Nanobody design against Non-histone chromosomal protein 6A

The target was fungal Non-histone chromosomal protein 6A: MVTPREPKKRTTRKKKDPNAPKRALSAYMFFANENRDIVRSENPDITFGQVGKKLGEKWKALTPEEKQPYEAKAQADKKRYESEKELYNATLA

The starting binder was a nanobody (VHH): QLQLVESGGGLVQAGGSMRLSCAASRNVGFYFMGWHRQAPGKQRELVAKILGSAIYYADSVKGRFTISRDNTKNTVYLQMNSLKVEDTAVYYCAASEFADSWDYWGQGTQVTVSS

Here is the predicted structure of the unmutated complex.
Amino acid sequence: MVTPREPKKRTTRKKKDPNAPKRALSAYMFFANENRDIVRSENPDITFGQVGKKLGEKWKALTPEEKQPYEAKAQADKKRYESEKELYNATLA
Amino acid sequence: QLQLVESGGGLVQAGGSMRLSCAASRNVGFYFMGWHRQAPGKQRELVAKILGSAIYYADSVKGRFTISRDNTKNTVYLQMNSLKVEDTAVYYCAASEFADSWDYWGQGTQVTVSS
């Protein structure tokens, strides 16, 4: 069951290749990006962590129907990412 | 303290259109904003609500009513098209910090749809 692991082979951190496609955003990320500045404007003294808490709480309160516009954005972005990744991988060959 | 004031109601013929407005006394961009209505002899019902791009409509109004908001004016709108006599009601603007709590209410505006 237990196998000795090889000494770590140093994996490079992400290279941040400027031509690599940006990762697909989740439905929650689209919701958060849409509403972050509004939360700050309504709560002038709010901290960064408290902004995230408010966004998360409201996201959890949405019904599946109410989340659908954000799910649609996430689906479209996943297709964008997959297409760009395919093109990018072809340039590496 | 949040005050909500509805406007735009009145008399309209069946098949017509009407736009209601709800002005908020302060920034409410991250509140659920909703329109409710109460017809004579009936319980108050949620017609539409909005938070960001998240929108809900009651089945009785889908395809005919559109909720929208303009955060720069702290105003929420209800565009009502293809109006029916059964849409006759007092329409209330409401705000909810949490889903369906509806803690803040306007005084209501009468919409009367004549045949």

The site was a mostly helical surface with hydrophobic side chains set among glutamates and lysines. Residues are numbered sequentially along each chain, not by an antibody scheme. Every structure here was computed, and every statement about binding came from a prediction of the interface rather than a measurement.

In the starting model, binder Phe30 in CDR1 nestled among target Phe31, Asn35, Val39, Lys54, Leu55 and Lys58, while the backbone of that loop hydrogen-bonded to target Glu42 and Lys58. Binder Phe32, Leu51 and Ala54 covered the neighbouring patch around target Lys58 and Leu62, and binder Ser53 in CDR2 bonded to target Glu34 and Tyr70. Binder Lys49 and Lys62 formed salt bridges with target Glu66 and Glu65, respectively. A script chose the edits, and each variant was built on and compared with the template, meaning the best design up to that point.

The first variant, F30H/S53R, had a far lower predicted affinity than the start. The model could not place it reliably, so there were no new contacts to read. Histidine is smaller and more polar than phenylalanine and probably filled the pocket around target Val39 and Leu55 poorly, while arginine may have disturbed the hydrogen bonds of binder Ser53. Either edit could have been responsible, and the starting design remained the template.

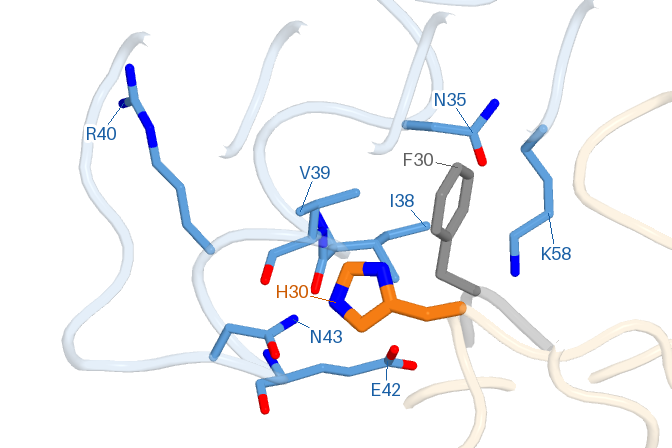
F30H is laid onto the earlier pose near target Asn35, Val39 and Lys58, with the old side chain gray, the new one orange and target residues blue. Here and below, any dashes link polar atoms that lie close in one sampled model; a bond that most other predictions lack is treated as absent in the text.

V28I/A54M ranked far lower and was set aside. Binder Val28 had only grazed target Glu42, whereas binder Ala54 had sat directly against target Leu62 and Glu66. No dependable complex emerged, but a plausible reading is that methionine needed more room than the alanine methyl group had occupied.

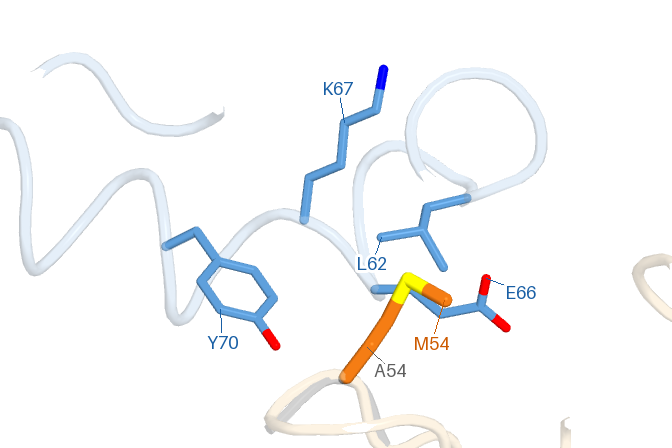
A54M is superimposed on the earlier pose beside target Leu62, Glu66 and Tyr70.

F32Y/I55P was predicted to be severely damaging, and its position on the target was unresolved. Tyrosine added a hydroxyl to a ring that had rested on target Lys58 and Leu62, where it may have lacked a partner. Binder Ile55 had hardly reached target Glu66, so any harm from proline more likely came through its constraint on the CDR2 backbone.

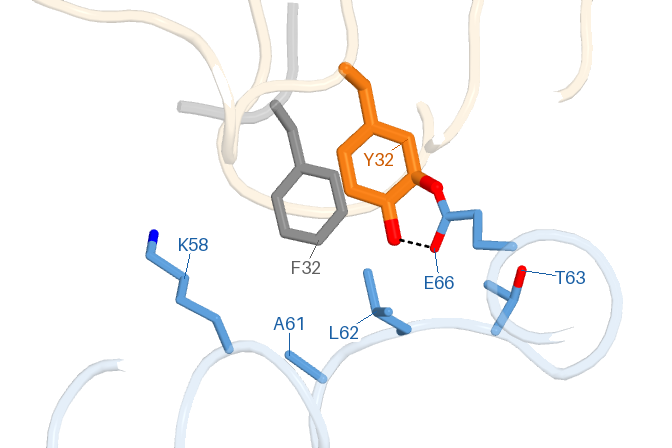
F32Y is shown with target Lys58, Ala61 and Leu62.

V28A/G52A ranked higher and became the template. Binder Ala28 made a backbone hydrogen bond to target Glu42, which valine had only brushed, and binder Glu97 in CDR3 gained a salt bridge with target Lys54. Binder Ala52, like the glycine before it, had only marginal contact with target Glu34, Asn35 and Tyr70. The new bonds suggested a small resettling of the loops, although neither edit could be credited alone.

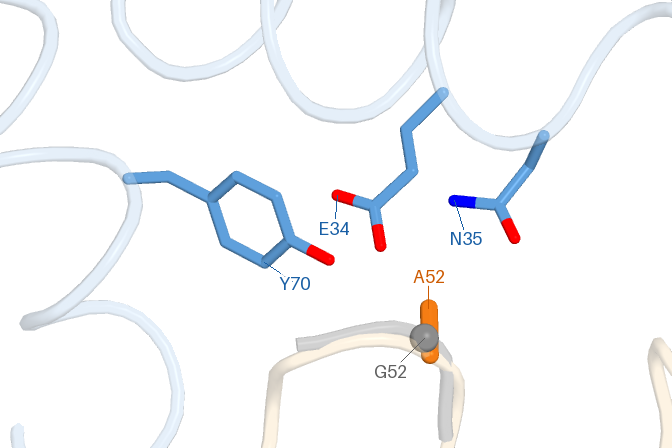
G52A is shown near target Glu34, Asn35 and Tyr70.

N27G/A28Y/G29E was much less likely to bind, by the model, than this new template. All three original residues had contacted target Glu42, two through backbone hydrogen bonds, and no clear arrangement replaced theirs. Putting glutamate at binder position 29 probably brought like charges together, and it also removed a glycine whose flexibility the loop may have needed.

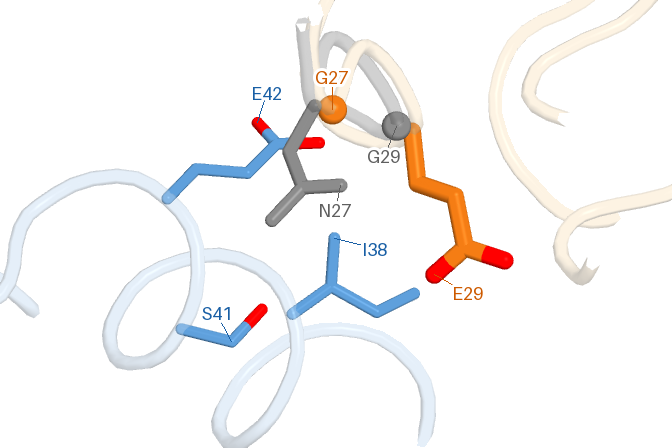
G29E and N27G appear beside target Ile38, Ser41 and Glu42.

F30Y/S53T/Y56H was predicted to diminish binding sharply. Although the edits looked conservative, the model found no convincing way to dock the variant. The pocket around binder Phe30 may have had no room for a hydroxyl, and a branched threonine could have crowded target Tyr70. Histidine also replaced binder Tyr56, which had leaned on target Glu66.

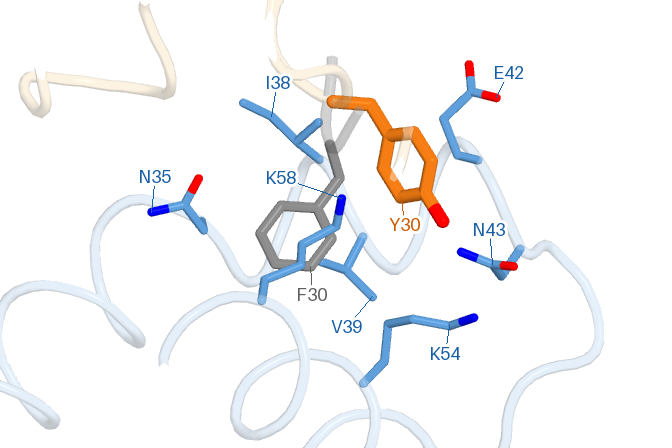
F30Y is shown among target Asn35, Val39, Lys54 and Lys58.

With G29A/F32Y/A54R, predicted affinity was far lower, and the binding geometry was uncertain. Each edit enlarged a residue already in contact: binder Gly29 at target Glu42, binder Phe32 at target Lys58 and Leu62, and binder Ala54 at target Leu62 and Glu66. Arginine could in principle have paired with that last glutamate, but, like methionine earlier, it may simply have been too long for the position.

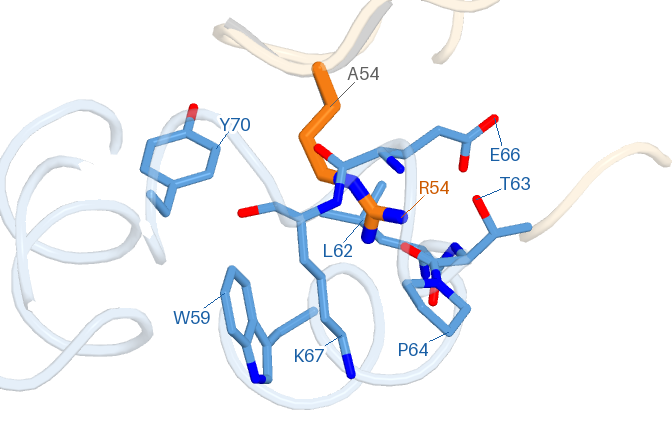
A54R is overlaid on the earlier pose near target Trp59, Leu62, Glu66 and Tyr70.

F32H/S53R/E97D ranked far below the template. With no trustworthy structure, the old contacts were the only guide. Histidine offered a less hydrophobic face to target Leu62, and aspartate shortened the side chain that had reached target Lys54. Arginine at binder position 53 might have paired with target Glu34, but it also brought a positive charge near target Lys73.

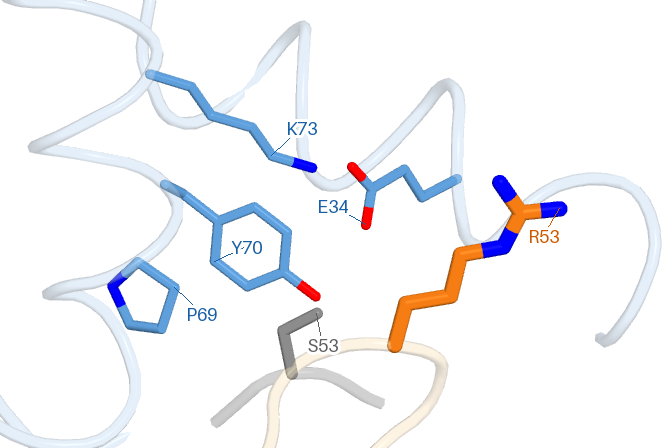
S53R is shown with target Glu34, Pro69, Tyr70 and Lys73.

L51D/I55V was predicted to be highly damaging and gave no well-defined complex. Binder Leu51 had lain against target Phe31 and Lys58. Aspartate there probably lost that nonpolar contact and paid a price for shedding water, which the nearby lysine may not have repaid. The mild change at peripheral binder position 55 seemed the less likely cause, though it was not tested alone.

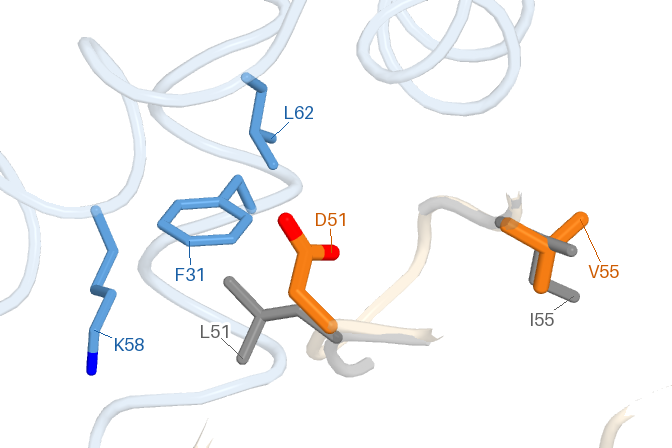
L51D and I55V are placed on the earlier pose with target Phe31, Lys58 and Leu62.

The model judged A28S/F30L/S53H much less likely to bind and could not settle on an orientation for it. Leucine kept binder position 30 hydrophobic but lacked the broad, flat ring that had spanned the pocket. Histidine may have fitted poorly where serine had bonded to target Glu34 and Tyr70. Binder Ala28 had interacted through its backbone, so its contacts said little about the effect of serine.

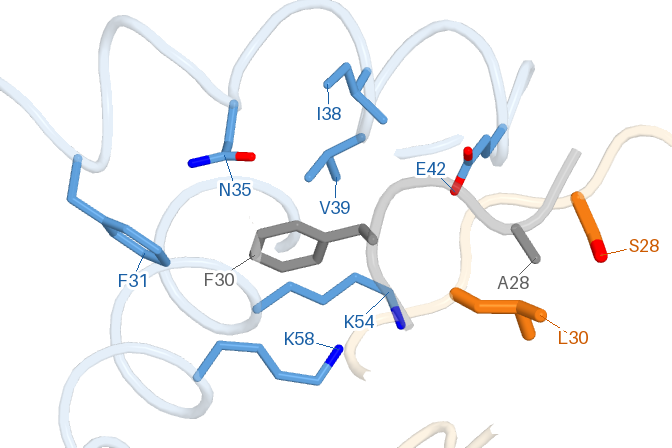
F30L and A28S are laid onto the earlier pose near target Phe31, Val39, Glu42 and Lys58.

Predicted affinity for L51Q/S53H/Y56N was much lower, with no reliable placement. The edits changed three CDR2 residues that between them had covered target Phe31, Lys58, Glu66 and Tyr70. Exchanging leucine and tyrosine for amides probably removed useful packing surface. Glutamine is neutral, so if binder position 51 contributed both here and with aspartate, polarity may have mattered as well as charge.

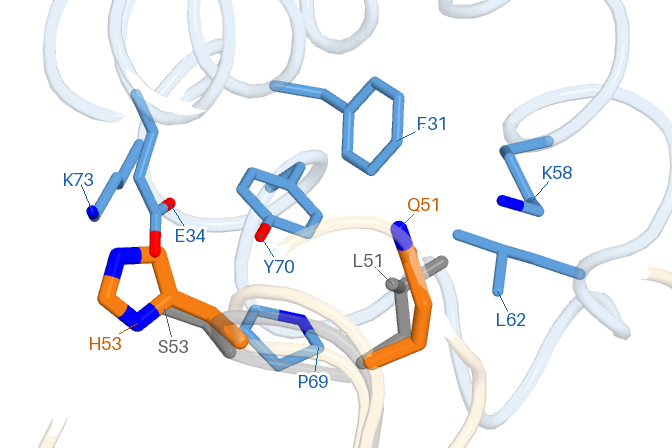
S53H and L51Q are superimposed on the earlier pose beside target Phe31, Glu34, Lys58 and Tyr70.

Y31S/F32L ranked far lower. Binder Tyr31 had scarcely met target Lys58, and leucine preserved the hydrophobic character of binder Phe32, so the old contacts did not readily explain so large a drop, and no new ones could be assigned. A change in the shape of CDR1 after losing adjacent aromatic rings was one possibility.

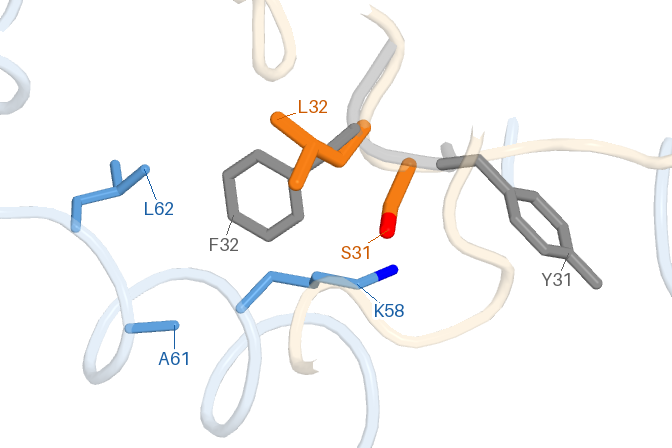
F32L and Y31S are overlaid on the earlier pose with target Lys58, Ala61 and Leu62.

A28I/F32W was predicted to diminish binding greatly, leaving the complex ill-defined. Both edits added bulk. Isoleucine may have shifted the backbone that bonded to target Glu42, and tryptophan may have been too wide for the space beside target Lys58 and Leu62. The V28A/G52A design was still the template.

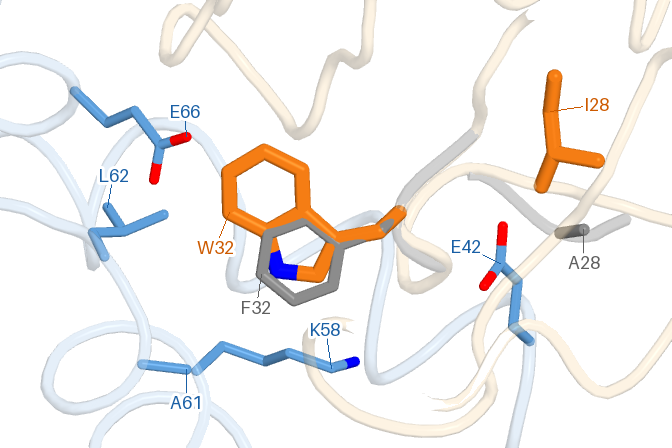
F32W and A28I are placed on the earlier pose near target Glu42, Lys58 and Leu62.

N27R/S53E was predicted to boost binding, and both edits were carried forward. Binder Arg27 lay against target Glu42 as asparagine had, without forming a salt bridge. Binder Glu53 kept the packing and backbone hydrogen bond to target Tyr70 and added a salt bridge to target Lys73. It also gave up serine's bonds to target Glu34 and sat close to that like charge, while binder Ala28 lost its bond to target Glu42. The new ion pair may have outweighed these costs, but the two edits' contributions could not be separated.

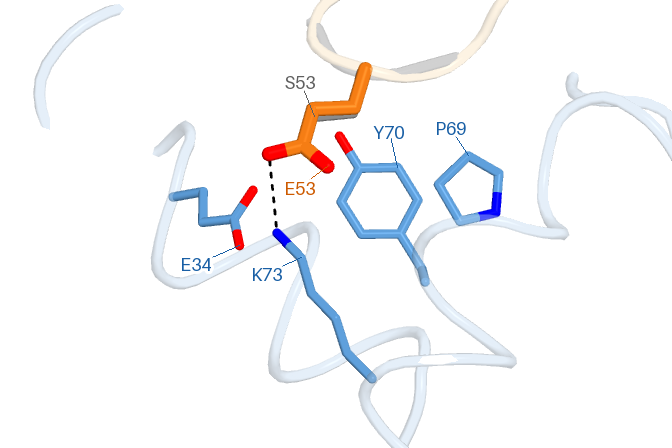
S53E is shown with target Glu34, Pro69, Tyr70 and Lys73.

A28V/F32T/A52G was predicted to be advantageous and became the template, returning binder positions 28 and 52 to their starting residues. Both positions stayed at the fringe of the interface. The clearer change was around target Lys58, where binder Thr32 made a hydrogen bond in place of phenylalanine's packing against that lysine and target Leu62. Binder Ser96 gained backbone and side-chain hydrogen bonds to the same lysine, as binder Phe30 and Glu97 lost their backbone bonds to it. A small polar residue may have let the lysine settle among better partners, which the larger replacements had perhaps prevented, though the reversions could also have helped.

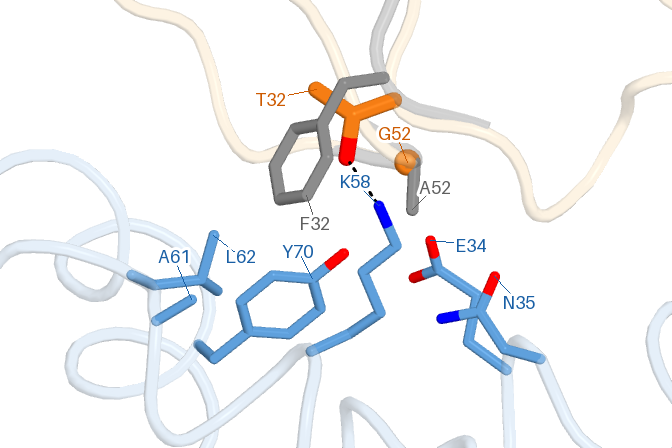
F32T and A52G appear with target Glu34, Lys58, Leu62 and Tyr70.

R27S/F30D had a far lower predicted affinity than the updated template and no credible docked structure. Aspartate put a small, charged group where binder Phe30 had met target Phe31, Val39 and Leu55, probably leaving the pocket underfilled and bringing an acid close to target Glu42. Serine also offered that glutamate less surface than arginine had.

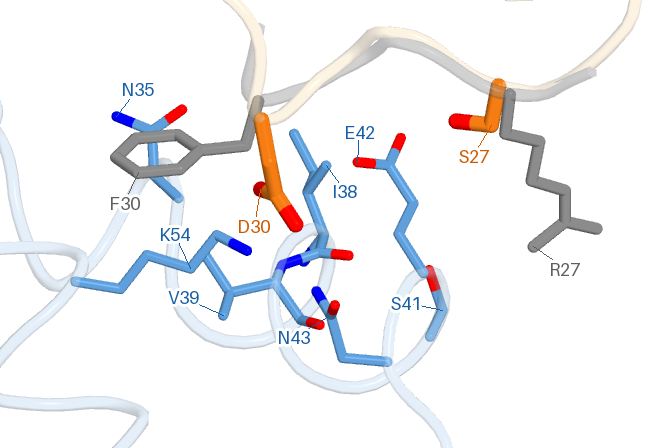
F30D and R27S are laid onto the earlier pose near target Val39, Ser41, Glu42 and Lys54.

T32F/E97W/D100F ranked far lower and was not kept. The model could not position it with any certainty. The edits removed the threonine hydroxyl that bonded to target Lys58 and the carboxylate that paired with target Lys54, while binder Asp100 had only skimmed target Ala61. Phenylalanine at binder position 32 had been compatible with earlier templates, so the two new CDR3 aromatics seemed the likelier source of so large a loss.

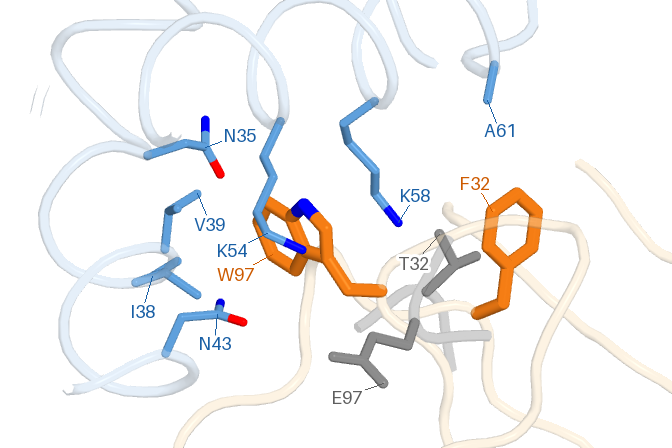
E97W and T32F are shown with target Val39, Lys54, Lys58 and Ala61.

The best design overall was the one produced by A28V/F32T/A52G: QLQLVESGGGLVQAGGSMRLSCAASRRVGFYTMGWHRQAPGKQRELVAKILGEAIYYADSVKGRFTISRDNTKNTVYLQMNSLKVEDTAVYYCAASEFADSWDYWGQGTQVTVSS

Its net difference from the start was N27R/F32T/S53E. It ranked far higher than the starting nanobody, although the model was only moderately confident in its interface.

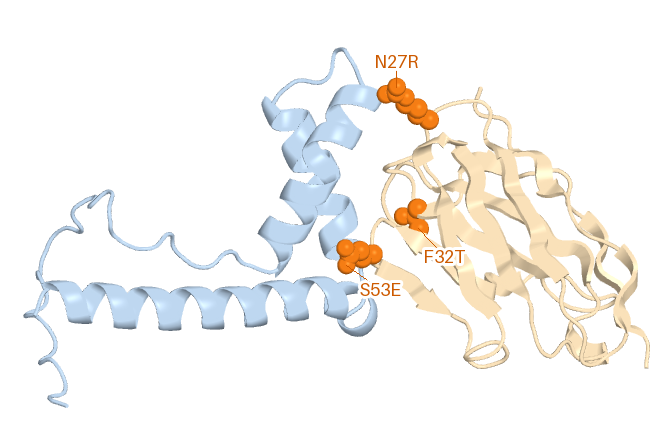
The whole final complex is shown with the target pale blue, the binder pale orange and the side chains that differ from the start as orange spheres.

Taken together, the predictions favored a hydrophobic anchor surrounded by well-matched polar groups. Every variant carried several edits, so the preference at any one position remained an inference. The anchor was binder Phe30, in the pocket lined by target Phe31, Val39 and Leu55, supported by nonpolar binder Leu51. Small residues suited the close approaches, with binder Gly29 at target Glu42 and binder Ala54 at target Leu62 and Glu66, while binder Arg27 and Tyr56 added packing against those two glutamates.

Around that core, the predictions favored giving the target's charges a partner: binder Thr32 and Ser96 for target Lys58, binder Glu53 for target Lys73, binder Glu97 for target Lys54, and binder Lys49 and Lys62 for target Glu66 and Glu65. They disfavored variants that replaced binder Phe30, made position 51 polar, enlarged positions 29 or 54, or put anything larger than valine at 28. The same held for tyrosine, histidine, leucine or tryptophan at binder position 32, for arginine, histidine or threonine at 53, and for trading the CDR3 acids for aromatic rings.